Client: Which surface does this minibinder cover on its target, a Flavobacteriales phage morphogenesis protein?
Target: MEVNRTFWRKLNKEFGDTFQKKLLNEASYRAVRFSKQRFIQKNWIDTTPKPWQPRKRKDSGKLMVKSGRLKRSIREISRTAASITIGTDVPYARIHNEGGIVRETVQIKAHTRKRSARQRRGSGDIKVKAHSRQMNVRIPPRPFIGESKALFDKIEKKMNTLTERTLNRL
Starting binder: MTLSEFLGISPSQLEKLLKLFKEEIKKIERSNGKEEIKIKFPYKGYLNEFTLKGNKLLVKRKKYNRKGKIIEEEEIEVKL

The predicted pose of the binder on its target:
């Protein structure tokens, strides 16, 4: 009984549960790192790099802070015996990744405008009170999670290395 | 095609792997003799599966597409 357990532990150590966990850990690390790298390079990579649309100057400060939070939030969120899933719980992640239309409420400061031709009565300008207005804002996609040949090839290369090292240790 | 070519590993690597299975056959013969031993590892685009039952080694290689479906499945049986 104990001799068989010692041999089984050696075999199981090399290609058993520990090895399988190493494969999953490597895949997870590479997937998370790949997604975070998209924020540094500002591109998506499937077969070739595709740059993200640049941000407009007036919103770059706020978007930089939001992208930093999003980048840091990327992690493994679940795992099975044969798979890993990465993701983020940041609420704006989907719109960043896929793009779309966002309805925003914009605050309009009090101002003065000139009377139109139809308003012939009276003198002076019309005062406009502070108010809010809903506007549709188009957000271009800036992908950081999705299918990627480059990612799969990197993971496959790392899995080949792990297998090679294990075969050489036998 | 040789088993070394089938797996995409060197003859030296294959020899070490087969020695492990041959040592295991001796233990199976001393115990109950009904256990199967399976190992799996990904290598060069395939998931390789070894099943040792008695003195026969079944070596299977599977290739999956990006959607997780098997697109290639081949096997070789070797008597140890």
């Amino acid at each position: 009984m104990e001799v068989n357990r010692t041999f089984w532990r050696k075999l199981n150590k090399e290609f058993g549960d520990t090895f399988q966990k190493k494969l999953l850990n490597e895949a997870s690390y590479r997937a998370v790192r790949f997604s975070k790298q998209r924020f540094i390079q500002k591109n998506w990579i499937d077969t070739t790099p595709k740059p993200w649309q640049p941000r407009k100057r007036k919103d770059s400060g706020k978007l930089m802070v939001k992208s930093g939070r999003l980048k840091r939030s990327i992690r493994e969120i679940s795992r099975t015996a044969a798979s890993i899933t990465i993701g983020t719980d940041v609420p704006y992640a989907r719109i960043h990744n896929e793009g779309g239309i966002v309805r925003e409420t914009v605050q309009i400061k009090a101002h003065t405008r000139k009377r139109s031709a139809r308003q012939r009565r009276g003198s002076g300008d019309i005062k406009v009170k502070a108010h809010s207005r809903q506007m549709n804002v188009r957000i271009p996609p800036r992908p950081f999670i999705g299918e990627s040949k480059a990612l799969f090839d990197k993971i496959e290369k790392k899995m080949n290395t792990l297998t090679e090292r294990t075969l050489n240790r036998l | 095609m040789t088993l070394s070519e089938f797996l995409g590993i060197s003859p030296s690597q294959l020899e070490k792997l087969l020695k492990l299975f041959k040592e295991e056959i001796k233990k199976i013969e001393r115990s109950n003799g009904k256990e199967e031993i399976k190992i799996k590892f990904p290598y060069k685009g395939y998931l390789n599966e070894f099943t040792l039952k008695g003195n026969k080694l079944l070596v299977k290689r599977k290739k999956y597409n990006r959607k997780g479906k098997i697109i290639e499945e081949e096997e070789i049986e070797v008597k140890l």

Consultant: A largely hydrophobic patch on helices near the target's two ends. Every structure, gain, loss and tie here is computed, not measured.

Client: Binder Leu20 packs against target Phe7 and Leu11, and Pro42 against Phe19, Leu23 and Met159. Does Leu20→Glu/Pro42→Val raise, lower or preserve binding?

Consultant: It lowers predicted binding sharply, leaving no reliable pose. Burying a charge is probably costly, though valine may share the blame.

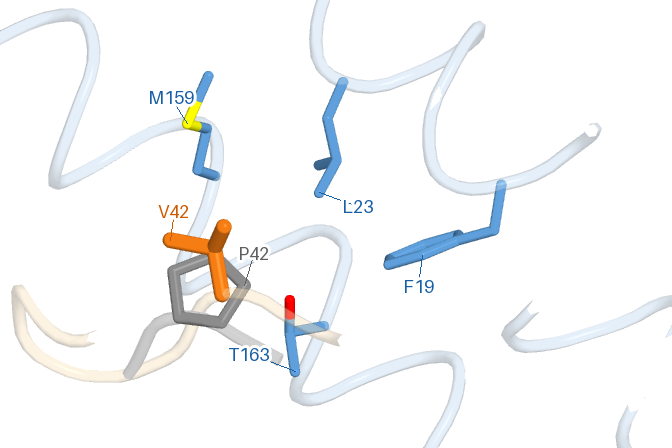
Pro42→Val near target Phe19, Leu23 and Met159, with old side chains gray, new ones orange and target residues blue. Here and below, any dashes link polar atoms that lie close in one sampled model; the discussion ignores those that don't recur across predictions.

Client: What is expected of Lys27→His/Pro42→Ala? The helical lysine rests on target Phe7, the strand's proline on that same trio.

Consultant: Probably improved binding, making this the parent sequence. His27 grazes target Asn4, while Ala42 keeps only a backbone hydrogen bond to Thr163. Binder Ile39 gains target Leu11, but the contacts hardly explain the improvement.

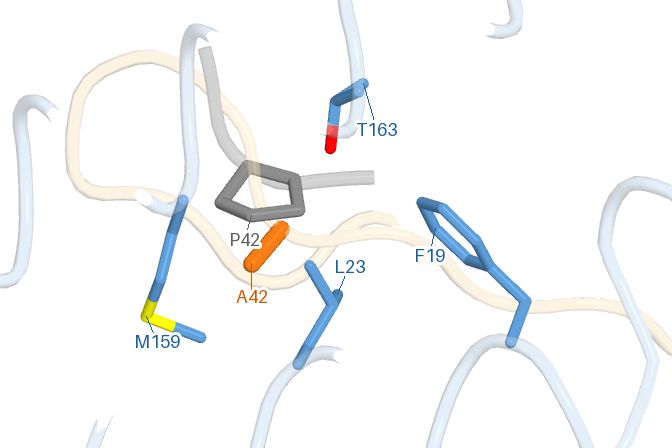
Pro42→Ala near target Phe19, Leu23, Met159 and Thr163.

Client: Binder Ile39 touches target Leu11 and Phe15. True or false: Ile39→Phe binds less well than the parent sequence.

Consultant: True, far less well by prediction, with no dependable placement. The ring may be too bulky here.

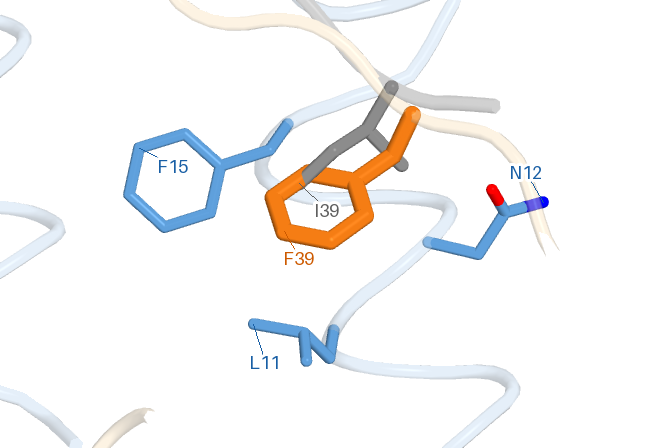
Ile39→Phe near target Leu11, Asn12 and Phe15.

Client: How does Phe21→Leu/His27→Glu compare? Binder Phe21 contacts target Leu11, and His27 skims Asn4.

Consultant: Likely much impaired, with no convincing complex. A smaller residue at 21 could loosen the packing, but neither replacement is isolated.

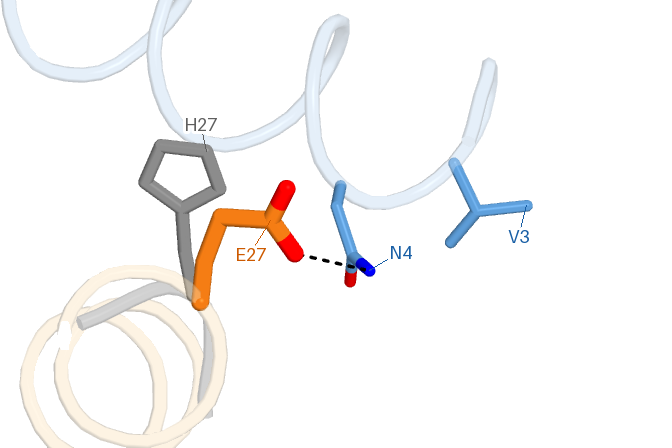
His27→Glu near target Val3 and Asn4.

Client: Binder Glu24 brushes target Phe7, Trp8 and Leu11, and His27 Asn4. Does Glu24→Ser/His27→Glu raise, lower or preserve binding?

Consultant: It raises predicted binding, and both carry forward. Ser24 hydrogen-bonds to the target backbone at Phe7 and Trp8, and Glu27 at Thr6 through Trp8. They plausibly cap that helix's start, where backbone NH groups need partners. Binder Ser31 and Glu35 also engage target Arg5.

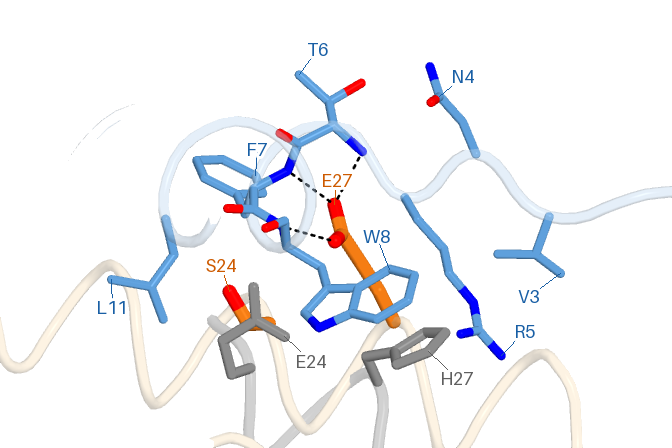
Glu24→Ser/His27→Glu beside target residues Val3 through Trp8 and Leu11.

Client: What is expected of Ile39→Leu/Arg66→Lys? The isoleucine sits on target Leu11 and Phe15, the loop arginine on Phe152.

Consultant: Probably greatly diminished binding. Leu39 keeps both partners and Lys66 forms a salt bridge with target Glu147, but binder Leu17, Leu20 and Phe21 each lose a contact. Different branching at 39 might disturb that helix, though lysine could contribute.

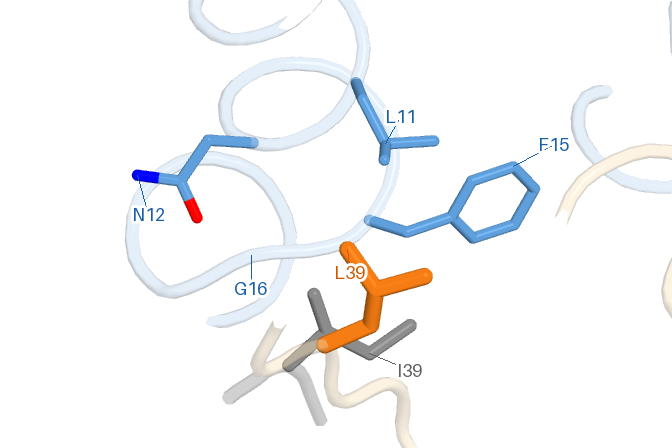
Ile39→Leu near target Leu11, Asn12, Phe15 and Gly16.

Client: Binder Glu23 touches target Phe7, and Gly45's backbone hydrogen-bonds to Glu156. True or false: Glu23→Thr/Gly45→Ser weakens binding.

Consultant: True, markedly so in the prediction. Both contacts persist and Ser45 adds a hydrogen bond to Glu156, so these contacts don't explain it. Threonine may suit the helix poorly, or the loop may need glycine's flexibility.

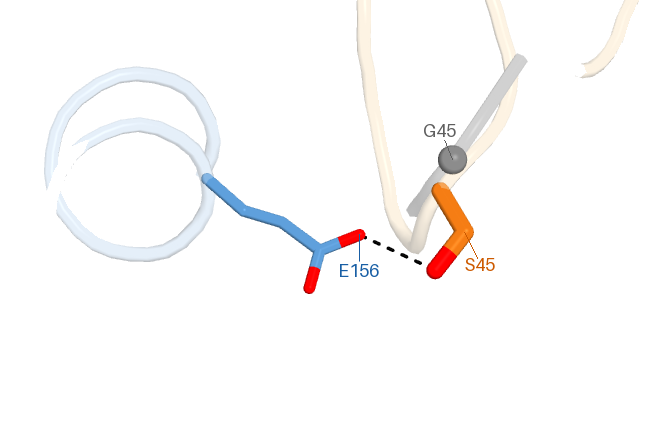
Gly45→Ser beside target Glu156.

Client: How does Ala42→Pro compare with the parent sequence? The alanine makes just its backbone bond to target Thr163.

Consultant: Likely improved, and it is kept. Proline retains that bond and regains target Phe19, Leu23 and Met159, presumably filling space alanine leaves empty. This suggests the earlier gain with His27 came despite alanine.

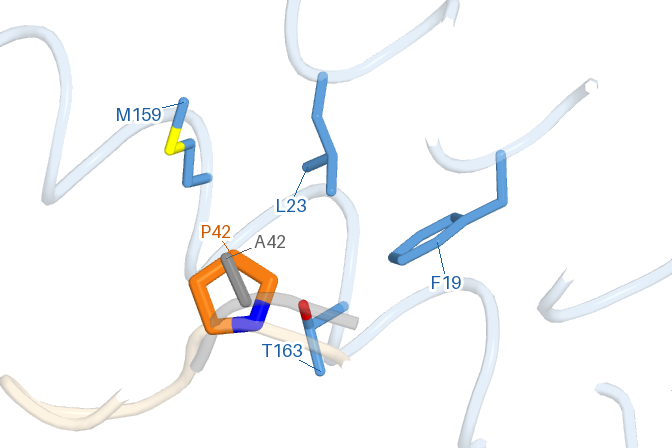
Ala42→Pro near target Phe19, Leu23, Met159 and Thr163.

Client: Binder Glu23 lies against target Phe7. Does Glu23→Phe raise, lower or preserve binding?

Consultant: It roughly preserves predicted binding, so the parent sequence stays. The ring also touches only Phe7, suggesting a peripheral position where extra hydrophobicity earns little.

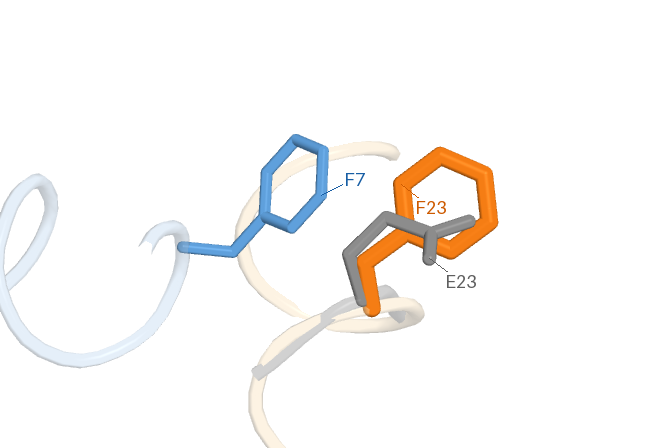
Glu23→Phe beside target Phe7.

Client: What is expected of Lys44→Ile/Arg66→Lys? Binder Lys44's backbone bonds to target Asn160, while Arg66 pairs with Asp46 and touches Lys149 and Phe152.

Consultant: Probably much weaker binding, and no trustworthy pose emerges. Branched isoleucine could strain the loop, but Lys66 has now appeared in two poor variants and is also suspect.

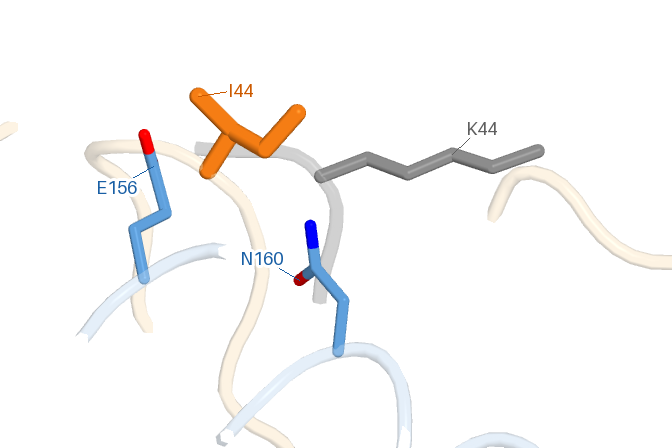
Lys44→Ile near target Glu156 and Asn160, with the variant overlaid on the parent sequence's pose.

Client: Binder Leu17 contacts target Leu170, and Ser24 bonds to the backbone of Phe7 and Trp8. True or false: Leu17→Lys/Ser24→Ala binds less well.

Consultant: True, with a large predicted drop. Lys17 moves to target Leu167, and Ala24 touches Trp8 but has no hydroxyl for capping. Either lost interaction could be responsible.

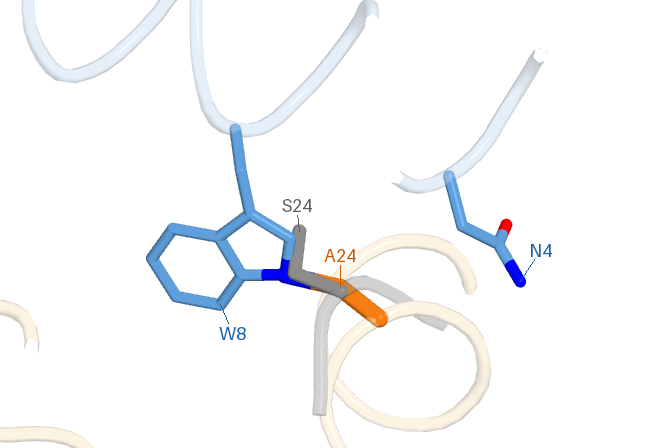
Ser24→Ala near target Asn4 and Trp8, with the old binder overlaid on the new pose.

Client: How does Phe41→Arg compare? This strand residue nestles among target Phe15, Phe19, Thr163 and Leu167.

Consultant: Likely severely impaired. Arginine hydrogen-bonds to target Asn160 and Thr163 but leaves Phe15 and Leu167, and the binder shifts. Polar bonds apparently cannot replace a buried ring here.

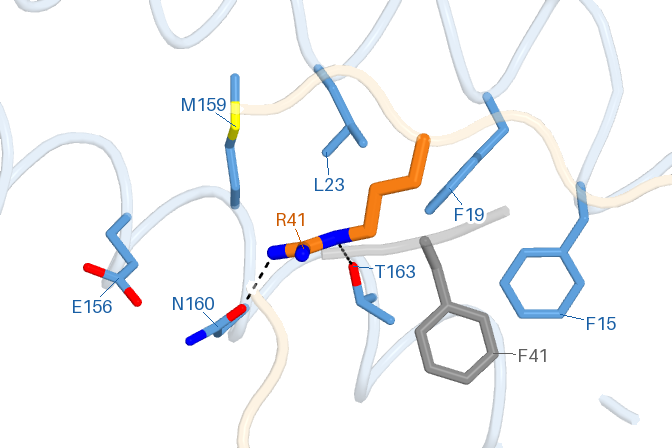
Phe41→Arg near target Phe15, Phe19, Asn160 and Thr163.

Client: Binder Ser31 touches target Val3 and hydrogen-bonds to Arg5. Does Ser31→Ala raise, lower or preserve binding?

Consultant: It preserves predicted binding, more or less, and is not adopted. Alanine keeps Val3 and loses the Arg5 bond, which therefore seems dispensable.

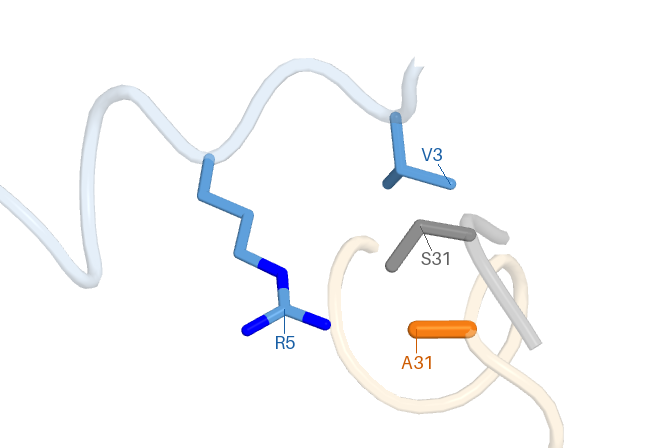
Ser31→Ala near target Val3 and Arg5.

Client: What is expected of Lys19→His/Glu27→Asp? Binder Lys19 grazes target Phe7, and Glu27 bonds to the backbone from Thr6 to Trp8.

Consultant: Probably unchanged binding, so the parent sequence stands. His19 still grazes Phe7, and the shorter Asp27 touches only target Arg5. Binder Arg30 gains a bond to target Asn4's backbone, perhaps compensating, or Glu27's cap may be optional.

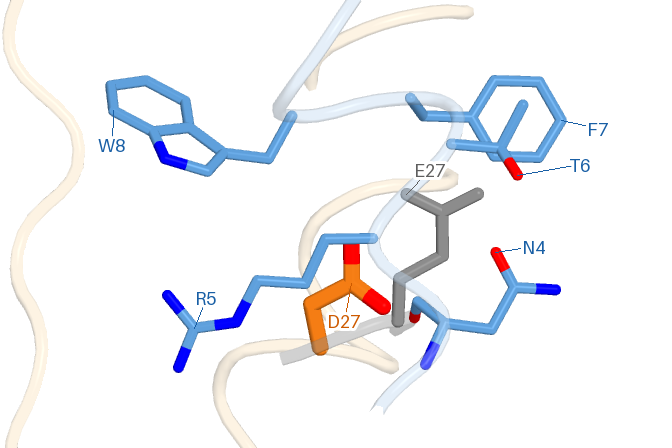
Glu27→Asp beside target residues Asn4 through Trp8.

Client: Binder Glu23 touches target Phe7, and Arg66 meets Asp46, Lys149 and Phe152. True or false: Glu23→Gln/Arg66→Phe weakens binding.

Consultant: False; it is predicted to bind about as well, and is not carried forward. Gln23 keeps Phe7, while Phe66 lies along target Glu147 through Lys149 and Phe152. Broader packing may offset the lost salt bridge.

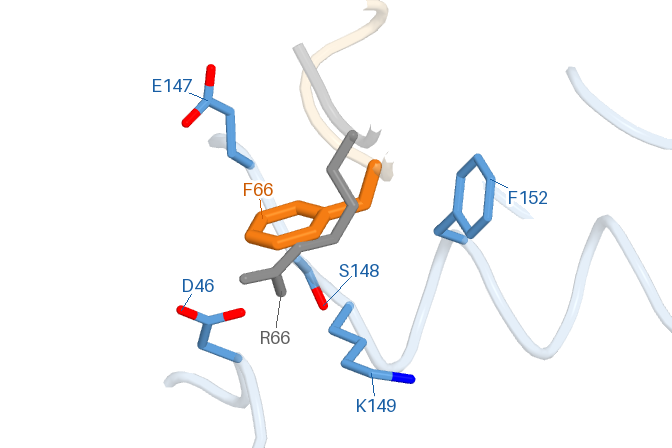
Arg66→Phe near target Asp46, Glu147, Ser148, Lys149 and Phe152.

Client: Which design is best overall?

Consultant: The one carrying Glu24→Ser/Lys27→Glu, with Pro42 restored. It has a confidently modelled interface and far better predicted binding than the start.
Final binder: MTLSEFLGISPSQLEKLLKLFKESIKEIERSNGKEEIKIKFPYKGYLNEFTLKGNKLLVKRKKYNRKGKIIEEEEIEVKL

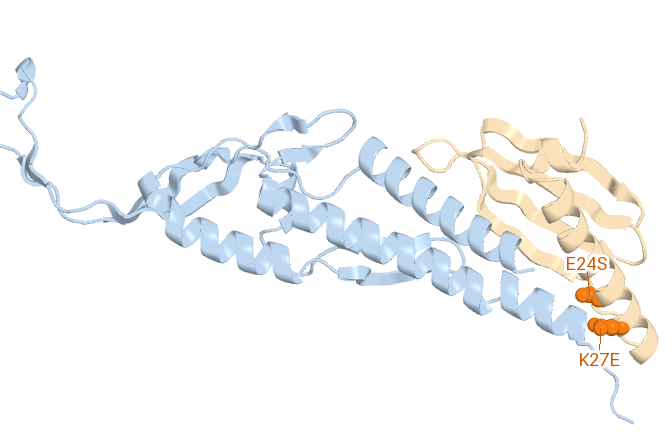
The final complex, target pale blue and binder pale orange, with side chains that differ from the start as orange spheres.

Client: What does this target want from a binder?

Consultant: The predictions favor a closely fitted hydrophobic strand: binder Ile39 on target Leu11 and Phe15, aromatic Phe41 among Phe15, Phe19 and Leu167, and Pro42 against Phe19, Leu23 and Met159. They also favor small, polar Ser24 with an acidic residue at 27 where the target's first helix begins, and, on evidence from paired replacements only, hydrophobic Leu17, Leu20 and Phe21.

Binder positions 19, 23 and 31 tolerate some variation, and 66 accepts phenylalanine. Avoid a ring at 39, arginine at 41 and alanine at 42, and be wary of charges at 17 or 20, lysine at 66 and changes to the loop at 44 and 45.